# A nanobody against a CENP-V/GFA domain protein

Our target is a CENP-V/GFA domain-containing protein from leotiomyceta fungi: MSEGGCFCGAHFVIAPIARRHTITTSMHTLLPTNIPQITGSTYSTNIVVPGDGFSVTQGTPKTYAKKADSGSEITSYFCGDCGTTLFRSTPSFGDAKIIKVGVMDNAEKAFADAKPAVELFAKDRVSWVGAAEGAEQKQAMS

Our starting binder is this nanobody: QVQLVESGGGLVQAEGSLRLSCLVSGDTIEFSPKGWYRQAPGKQREFVARIFIFGEEKYADSVRGRFTISKDNSKKTLYLQMGSLQPEDTAVYYCRLEDDKSYWGQGTQVTVSS

Structure prediction before any mutation:
Amino acid sequence: MSEGGCFCGAHFVIAPIARRHTITTSMHTLLPTNIPQITGSTYSTNIVVPGDGFSVTQGTPKTYAKKADSGSEITSYFCGDCGTTLFRSTPSFGDAKIIKVGVMDNAEKAFADAKPAVELFAKDRVSWVGAAEGAEQKQAMS
Amino acid sequence: QVQLVESGGGLVQAEGSLRLSCLVSGDTIEFSPKGWYRQAPGKQREFVARIFIFGEEKYADSVRGRFTISKDNSKKTLYLQMGSLQPEDTAVYYCRLEDDKSYWGQGTQVTVSS
């Protein structure tokens, strides 16, 4: 198990160490992900984990869900006190949780261990950001 | 590009069993949800089963308890184990990679005789 939480310390999460996927989602402004507004960055780096090994161990995150025109819905779980986005979920991933790598404890190690296997929405990558070496490049979700 | 090739269809008697396979070729695809659909003559293609990234399964009500979806990531193969087959299960079965852009196989015929 690995642990993480929000900036102010009101929320804690635990996630499985094994059976996870690391993804990077490039800047995307047209779907419910809306990465620039959520992250303040040109992409997000995420750990996708099984729901069975994930839990919120302290605090009650606020939620916000948004549907795209396609009918896809994504739910953000965030700290109502400091605004940290902890994780997201979407029906297309079943019970899996999409955790922001930056909320994991020991962020330097967490990012070092989170080299992405897949980059999503590569078509929207900003011109001054290179593709992650070795990662599968997907134009959108595919 | 991603390619999907179904196999294992054929003729089987009612109450029989059959196992379909779908070989998925291309880059790593463990991430995307995968599923089986079927199309009987004169009908629209309908959902049969889906498996998600970590093994969660979903089934159409008409096949629940009789069919089992599974995958073997090392073989890049999706399976549909079909049991207690009935003539109403006769259809062309398609595997699908369920992204924002759907990828479909060419289909494999399953015929269940009474």

We number each chain sequentially, without an antibody numbering scheme. The structures and binding effects are all computed, and would need testing at the bench.

The site combines target strands, carrying H21, I23, V48, V49 and L120, with neighbouring loops. In the nanobody's CDR1, F31 rests on target I23, F93 and L120. In CDR2, F52 lies along target S92, F93 and G94, I53 and F54 meet target H21, and E56 reaches target D95. From CDR3, D99 touches target M141.

## CDR2 and the neighbouring loops

Round one makes the mutations I53V, F54M and G55D. Benchmarked against the start, the variant ranks higher for predicted binding. Position 53 trades target H21 for F93. M54 keeps the old ring's contacts with target H21, V48, V49, P50 and A96 and adds R19, so a flexible, nonpolar chain may suit this patch. D55 has no lasting contact, and D99 leaves target M141. We cannot credit any one mutation, and all three carry forward.

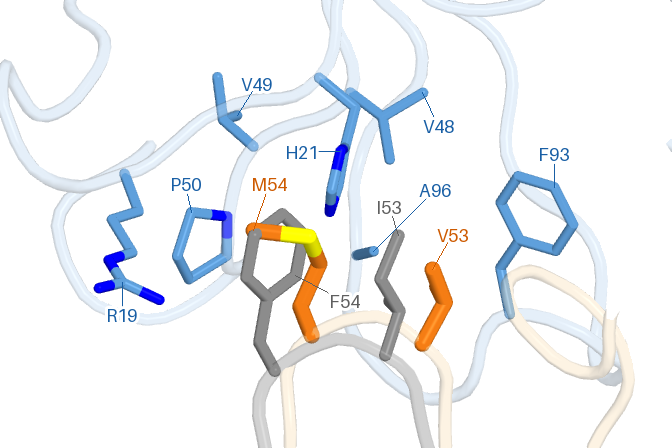
F54M and I53V near target R19, H21, V48 and F93, with old side chains in gray, new ones in orange and target residues in blue. Here and below, any dashes link polar atoms that lie close in one sampled model; only those that persist from model to model count as bonds in the text.

When round two introduces T28N and P33K, the modelled complex is much weaker. T28 had rested against target K138, and P33 against target S92. The variant has no reliable placement, so we can only infer that losing proline's rigidity, or adding a long cation, may disturb CDR1.

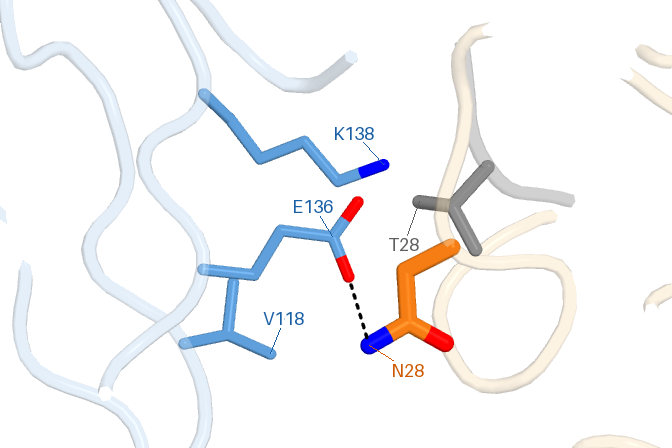
T28N beside target V118, E136 and K138.

For round three's F31Y, F52Y, M54F and D100S, predicted binding is far lower, and the arrangement uncertain. In the best design so far, F31 sits among target H21, I23, F93 and V118, a largely nonpolar setting that may resent a hydroxyl. But the contacts of F52, M54 and D100, which touches target S70, are also at stake.

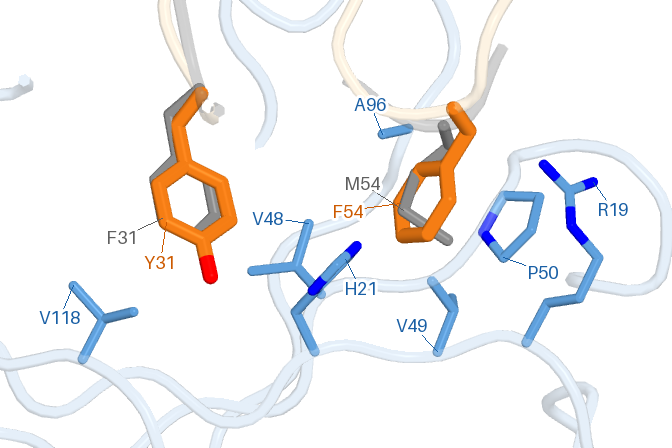
M54F and F31Y with target H21, V48, P50 and V118.

So, round four, E30D, P33Y and M54F, versus the best design so far: the variant is expected to bind much more weakly. E30 had hydrogen-bonded to target H21, which a shorter aspartate may not reach, and tyrosine is bulky for proline's place against target S92. With no dependable model of the complex, these remain guesses.

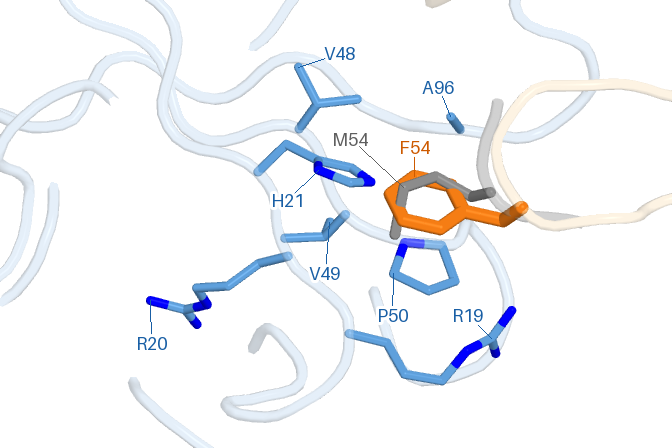
M54F among target R19, H21, V48 and P50.

Round five brings D27E, T28R, S32D and M54E, and the predicted consequence is greatly weakened binding, with no settled orientation. D27 and S32 had no lasting contacts. Arginine would put a positive charge near target K138, and glutamate a negative one on methionine's mostly nonpolar patch. Either could be costly.

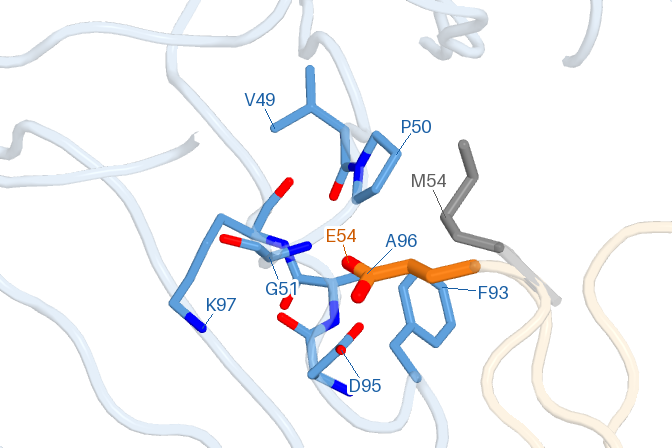
M54E, laid onto the earlier design's pose, near target V49, P50, D95 and A96.

## CDR1, CDR3 and the edges of the site

Round six's E30N and D100N form of the binder grips the target far less tightly in the prediction. Removing E30's charge might ease repulsion from target E136, but it risks the hydrogen bond to H21, while D100N alters the residue against target S70. No trustworthy placement emerges to separate these effects.

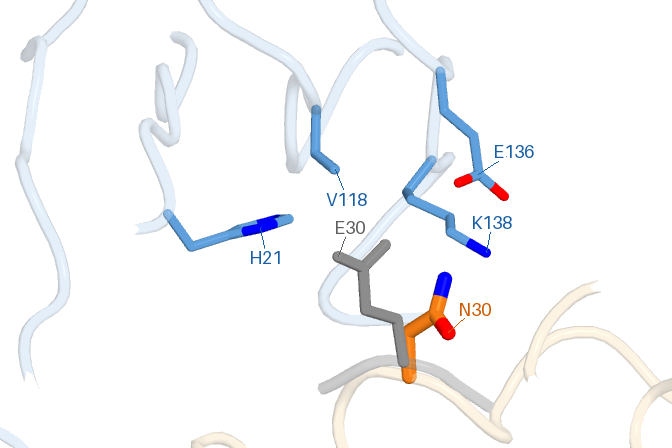
E30N near target H21, E136 and K138.

Round seven makes V53I and M54F. Against the best design so far, it ranks lower for predicted binding. Yet I53 adds target H21 to its F93 contact, and F54 adds packing on target R20 and a backbone hydrogen bond to R19. D27 gains a salt bridge to target K138, and CDR3 touches target A140 and M141. These contacts don't explain the loss. Since the variant is simply the start plus G55D, that mutation alone cannot account for round one's gain.

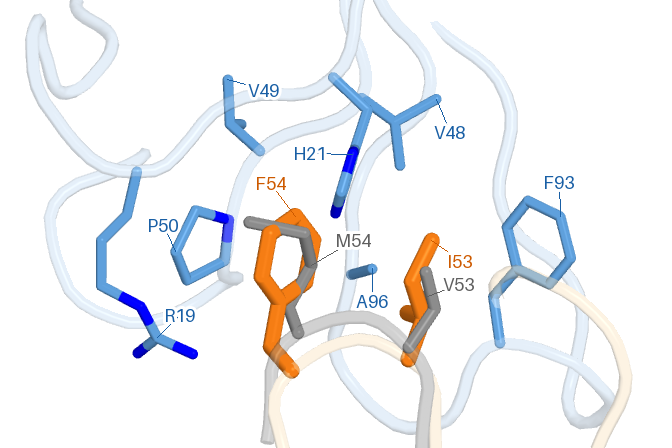
M54F and V53I with target R19, H21, P50 and F93.

When round eight introduces D27S, P33Q, V53L and M54W, the computed complex is much weaker and its geometry unclear. Leucine and tryptophan enlarge adjacent residues that had fitted against target F93 and the V48 patch, so crowding is plausible. The proline facing target S92 is also gone.

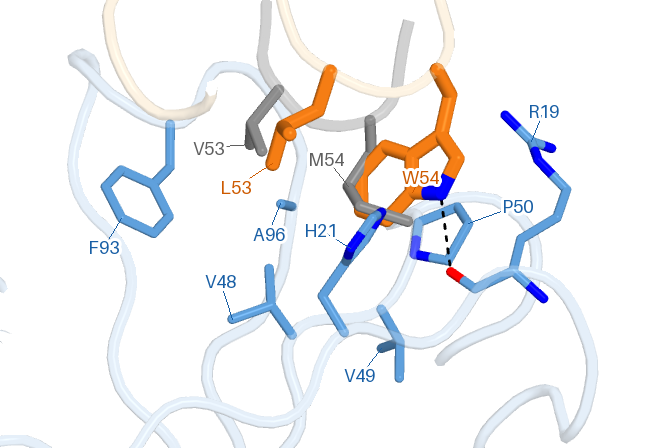
M54W and V53L near target H21, V48, P50 and F93.

For round nine's P33F, E56Q and D99N, expected binding is far lower. E56 had hydrogen-bonded to the backbone of target D95, despite their like charges, and D99 to target S142. Amides can hydrogen-bond too, though often less strongly than carboxylates. The variant cannot be placed reliably, and replacing P33 may matter as much.

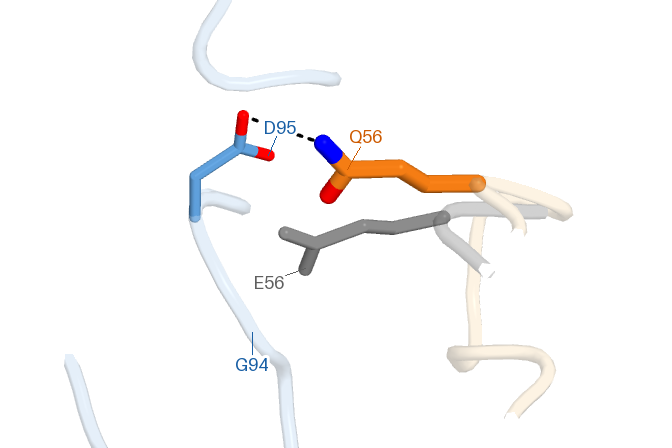
E56Q beside target G94 and D95.

So, round ten, V53T and D99E, versus the best design so far: the variant is predicted to bind much more weakly, in no well-defined position. Threonine keeps valine's shape but brings a hydroxyl toward target F93, while glutamate lengthens the side chain that bonded to target S142. Either might spoil the fit.

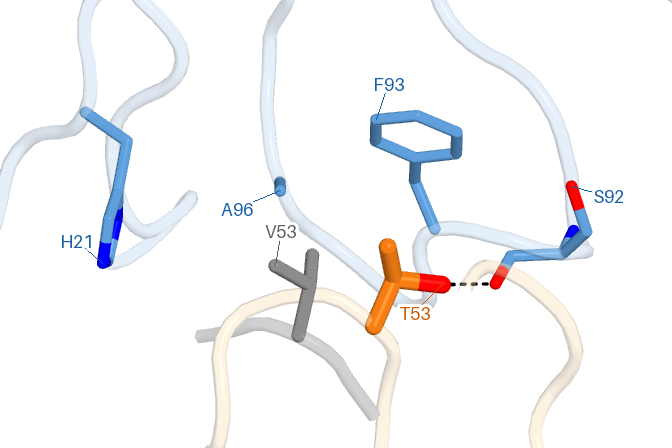
V53T near target H21, S92 and F93.

## Around target K138 and the S92 loop

Round eleven brings T28S and F52Y, and the predicted consequence is strengthened binding. S28 still packs against target K138 and now hydrogen-bonds to it, perhaps because the smaller side chain turns its hydroxyl more freely. Y52 keeps the ring's contacts with target S92, F93 and G94. Both mutations carry forward. Notice that F52Y also appeared in round three: a losing combination doesn't condemn each of its members.

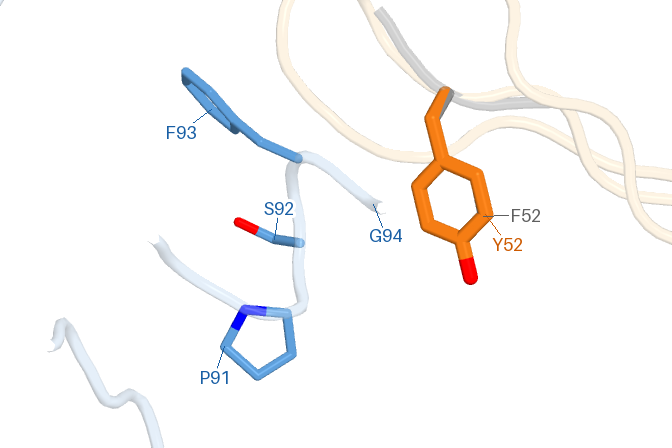
F52Y along target P91, S92, F93 and G94.

Round twelve's V53I and K101G form grips the target less tightly in the model. Isoleucine meets target F93 just as valine did, and position 101 has no lasting contact either way. Elsewhere, M54 gains packing on target R19, while S28 loses its hydrogen bond to target K138, which may contribute to the drop.

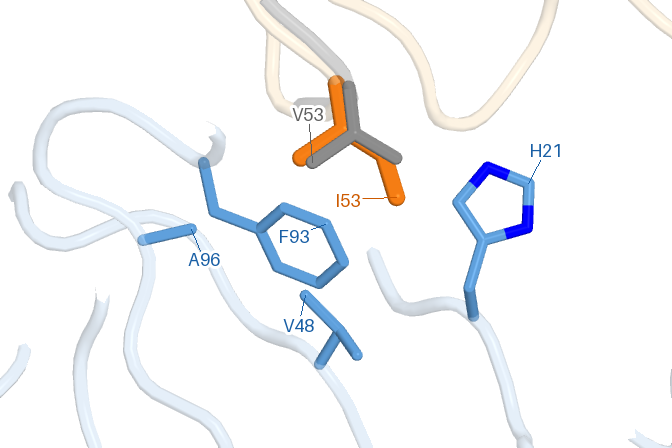
V53I with target H21, V48, F93 and A96.

Round thirteen makes I29F, M54F and E56R. Benchmarked against the best design so far, it ranks far lower for predicted binding. I29 had no steady partner, while M54 had covered the V48 patch and bonded through its backbone to target R19. Arginine might seem to complement target D95, but it cannot accept a backbone hydrogen bond as glutamate can. The complex is too uncertain to assign a cause.

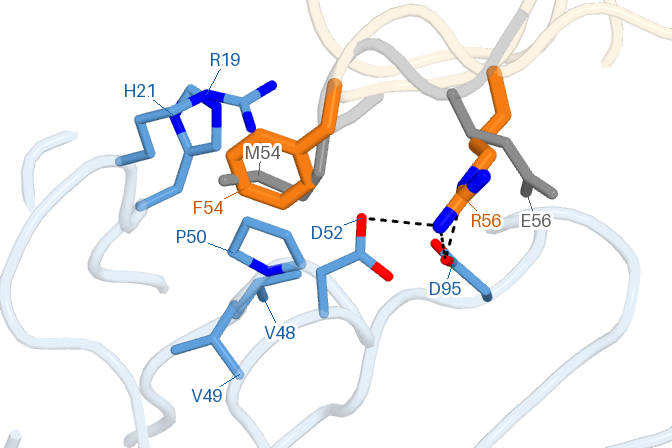
M54F and E56R near target R19, V48, P50 and D95.

When round fourteen introduces S28T, I29F and Y52G, the modelled complex is much weaker, with no convincing arrangement. Glycine strips away the ring that lay along target S92 to G94, a likely cost, and threonine replaces the serine that bonded to target K138.

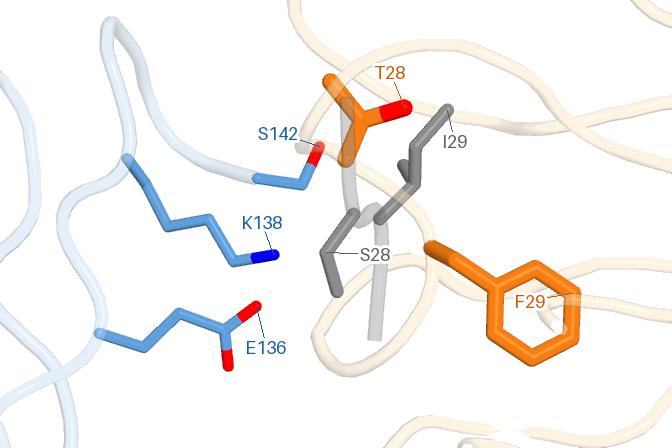
S28T and I29F near target E136, K138 and S142.

For round fifteen's S28L, Y52N, M54I and D99T, predicted binding is far lower, and the placement unresolved. Leucine cannot make serine's hydrogen bond to target K138, and asparagine offers the S92 loop less surface than a ring. Branched isoleucine and short threonine may also fit poorly at the target's V48 patch and S142, respectively.

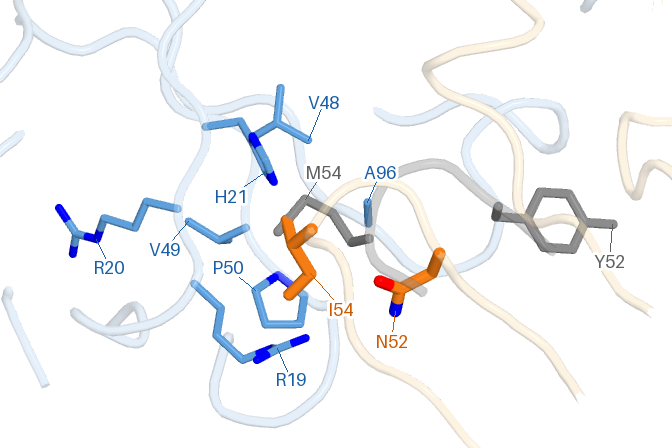
M54I and Y52N with target R19, H21, V48 and P50.

## CDR1 and the target's C-terminal tail

So, round sixteen, S28T, I29F, S32A and M54F, versus the best design so far: the variant is expected to bind much more weakly. Position 28 leaves target K138 and hydrogen-bonds to the backbone of S142, which A32 just brushes, while D27's backbone now bonds to K138. F29 finds no steady partner, and F54 keeps methionine's contacts and adds target H21. CDR1 may be sitting less comfortably, but the contacts don't explain so large a loss.

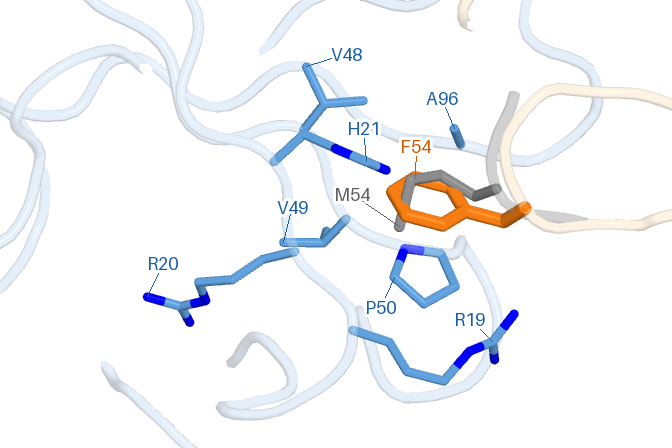
M54F among target R19, R20, H21 and V48.

Round seventeen brings I29F, V53I, E57A and K101G, and the predicted consequence is strengthened binding, so all four are kept. Position 53 stays on target F93, the other three have no lasting contact before or after, and S28 loses its hydrogen bond to target K138. Compare round twelve, which shared V53I, K101G and that lost bond. Adding I29F and E57A reverses the outcome. The contacts don't say why, though one or both may help shape the loops.

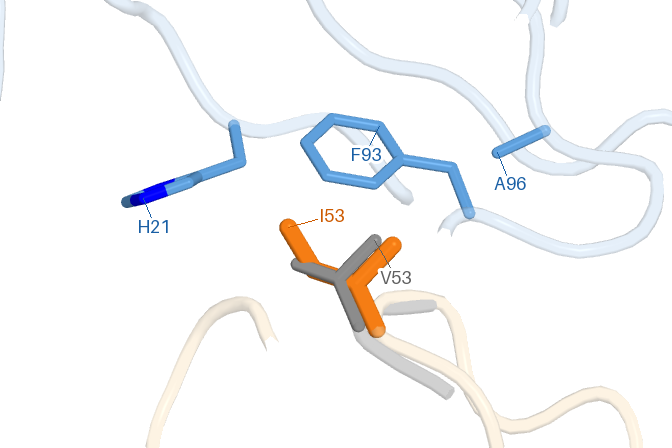
V53I beside target H21, F93 and A96.

## What the target asks of a binder

The round seventeen design is our overall best: QVQLVESGGGLVQAEGSLRLSCLVSGDSFEFSPKGWYRQAPGKQREFVARIYIMDEAKYADSVRGRFTISKDNSKKTLYLQMGSLQPEDTAVYYCRLEDDGSYWGQGTQVTVSS

It carries T28S, I29F, F52Y, F54M, G55D, E57A and K101G, with position 53 back to isoleucine. Its predicted binding is far better than the start's, although the modelled interface is only moderately certain.

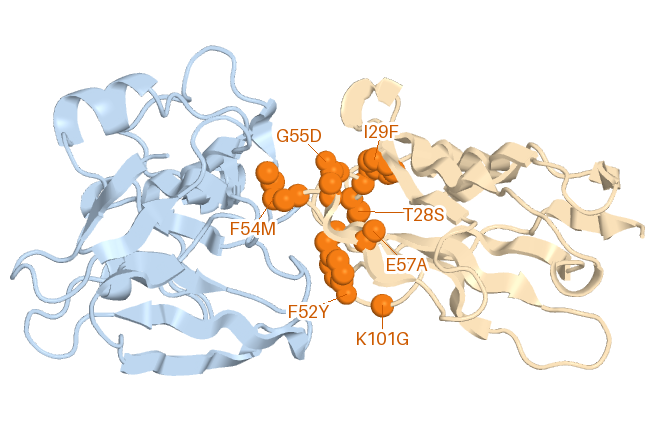
The whole final complex, with the target in pale blue, the binder in pale orange and side chains that differ from the start as orange spheres.

The predictions favor a largely nonpolar centre. That means binder F31 against target I23, F93, V118 and L120, an aromatic ring at 52 along target S92 to G94, and valine or isoleucine at 53 on target F93. At 54 they favor methionine over target V48, V49, P50 and A96. Every variant replacing it fares worse, even with added contacts, though it is never replaced alone.

At the rim, they favor keeping binder P33 against target S92, E56 on the backbone of target D95, and the acidic E30, D99 and D100. Serine at 28 is favored too, although its hydrogen bond proves dispensable.

They argue against polar or charged side chains at 53 and 54, losing the ring at 52, and replacing P33. All these lessons come from combined mutations, so they describe favored combinations more securely than single residues.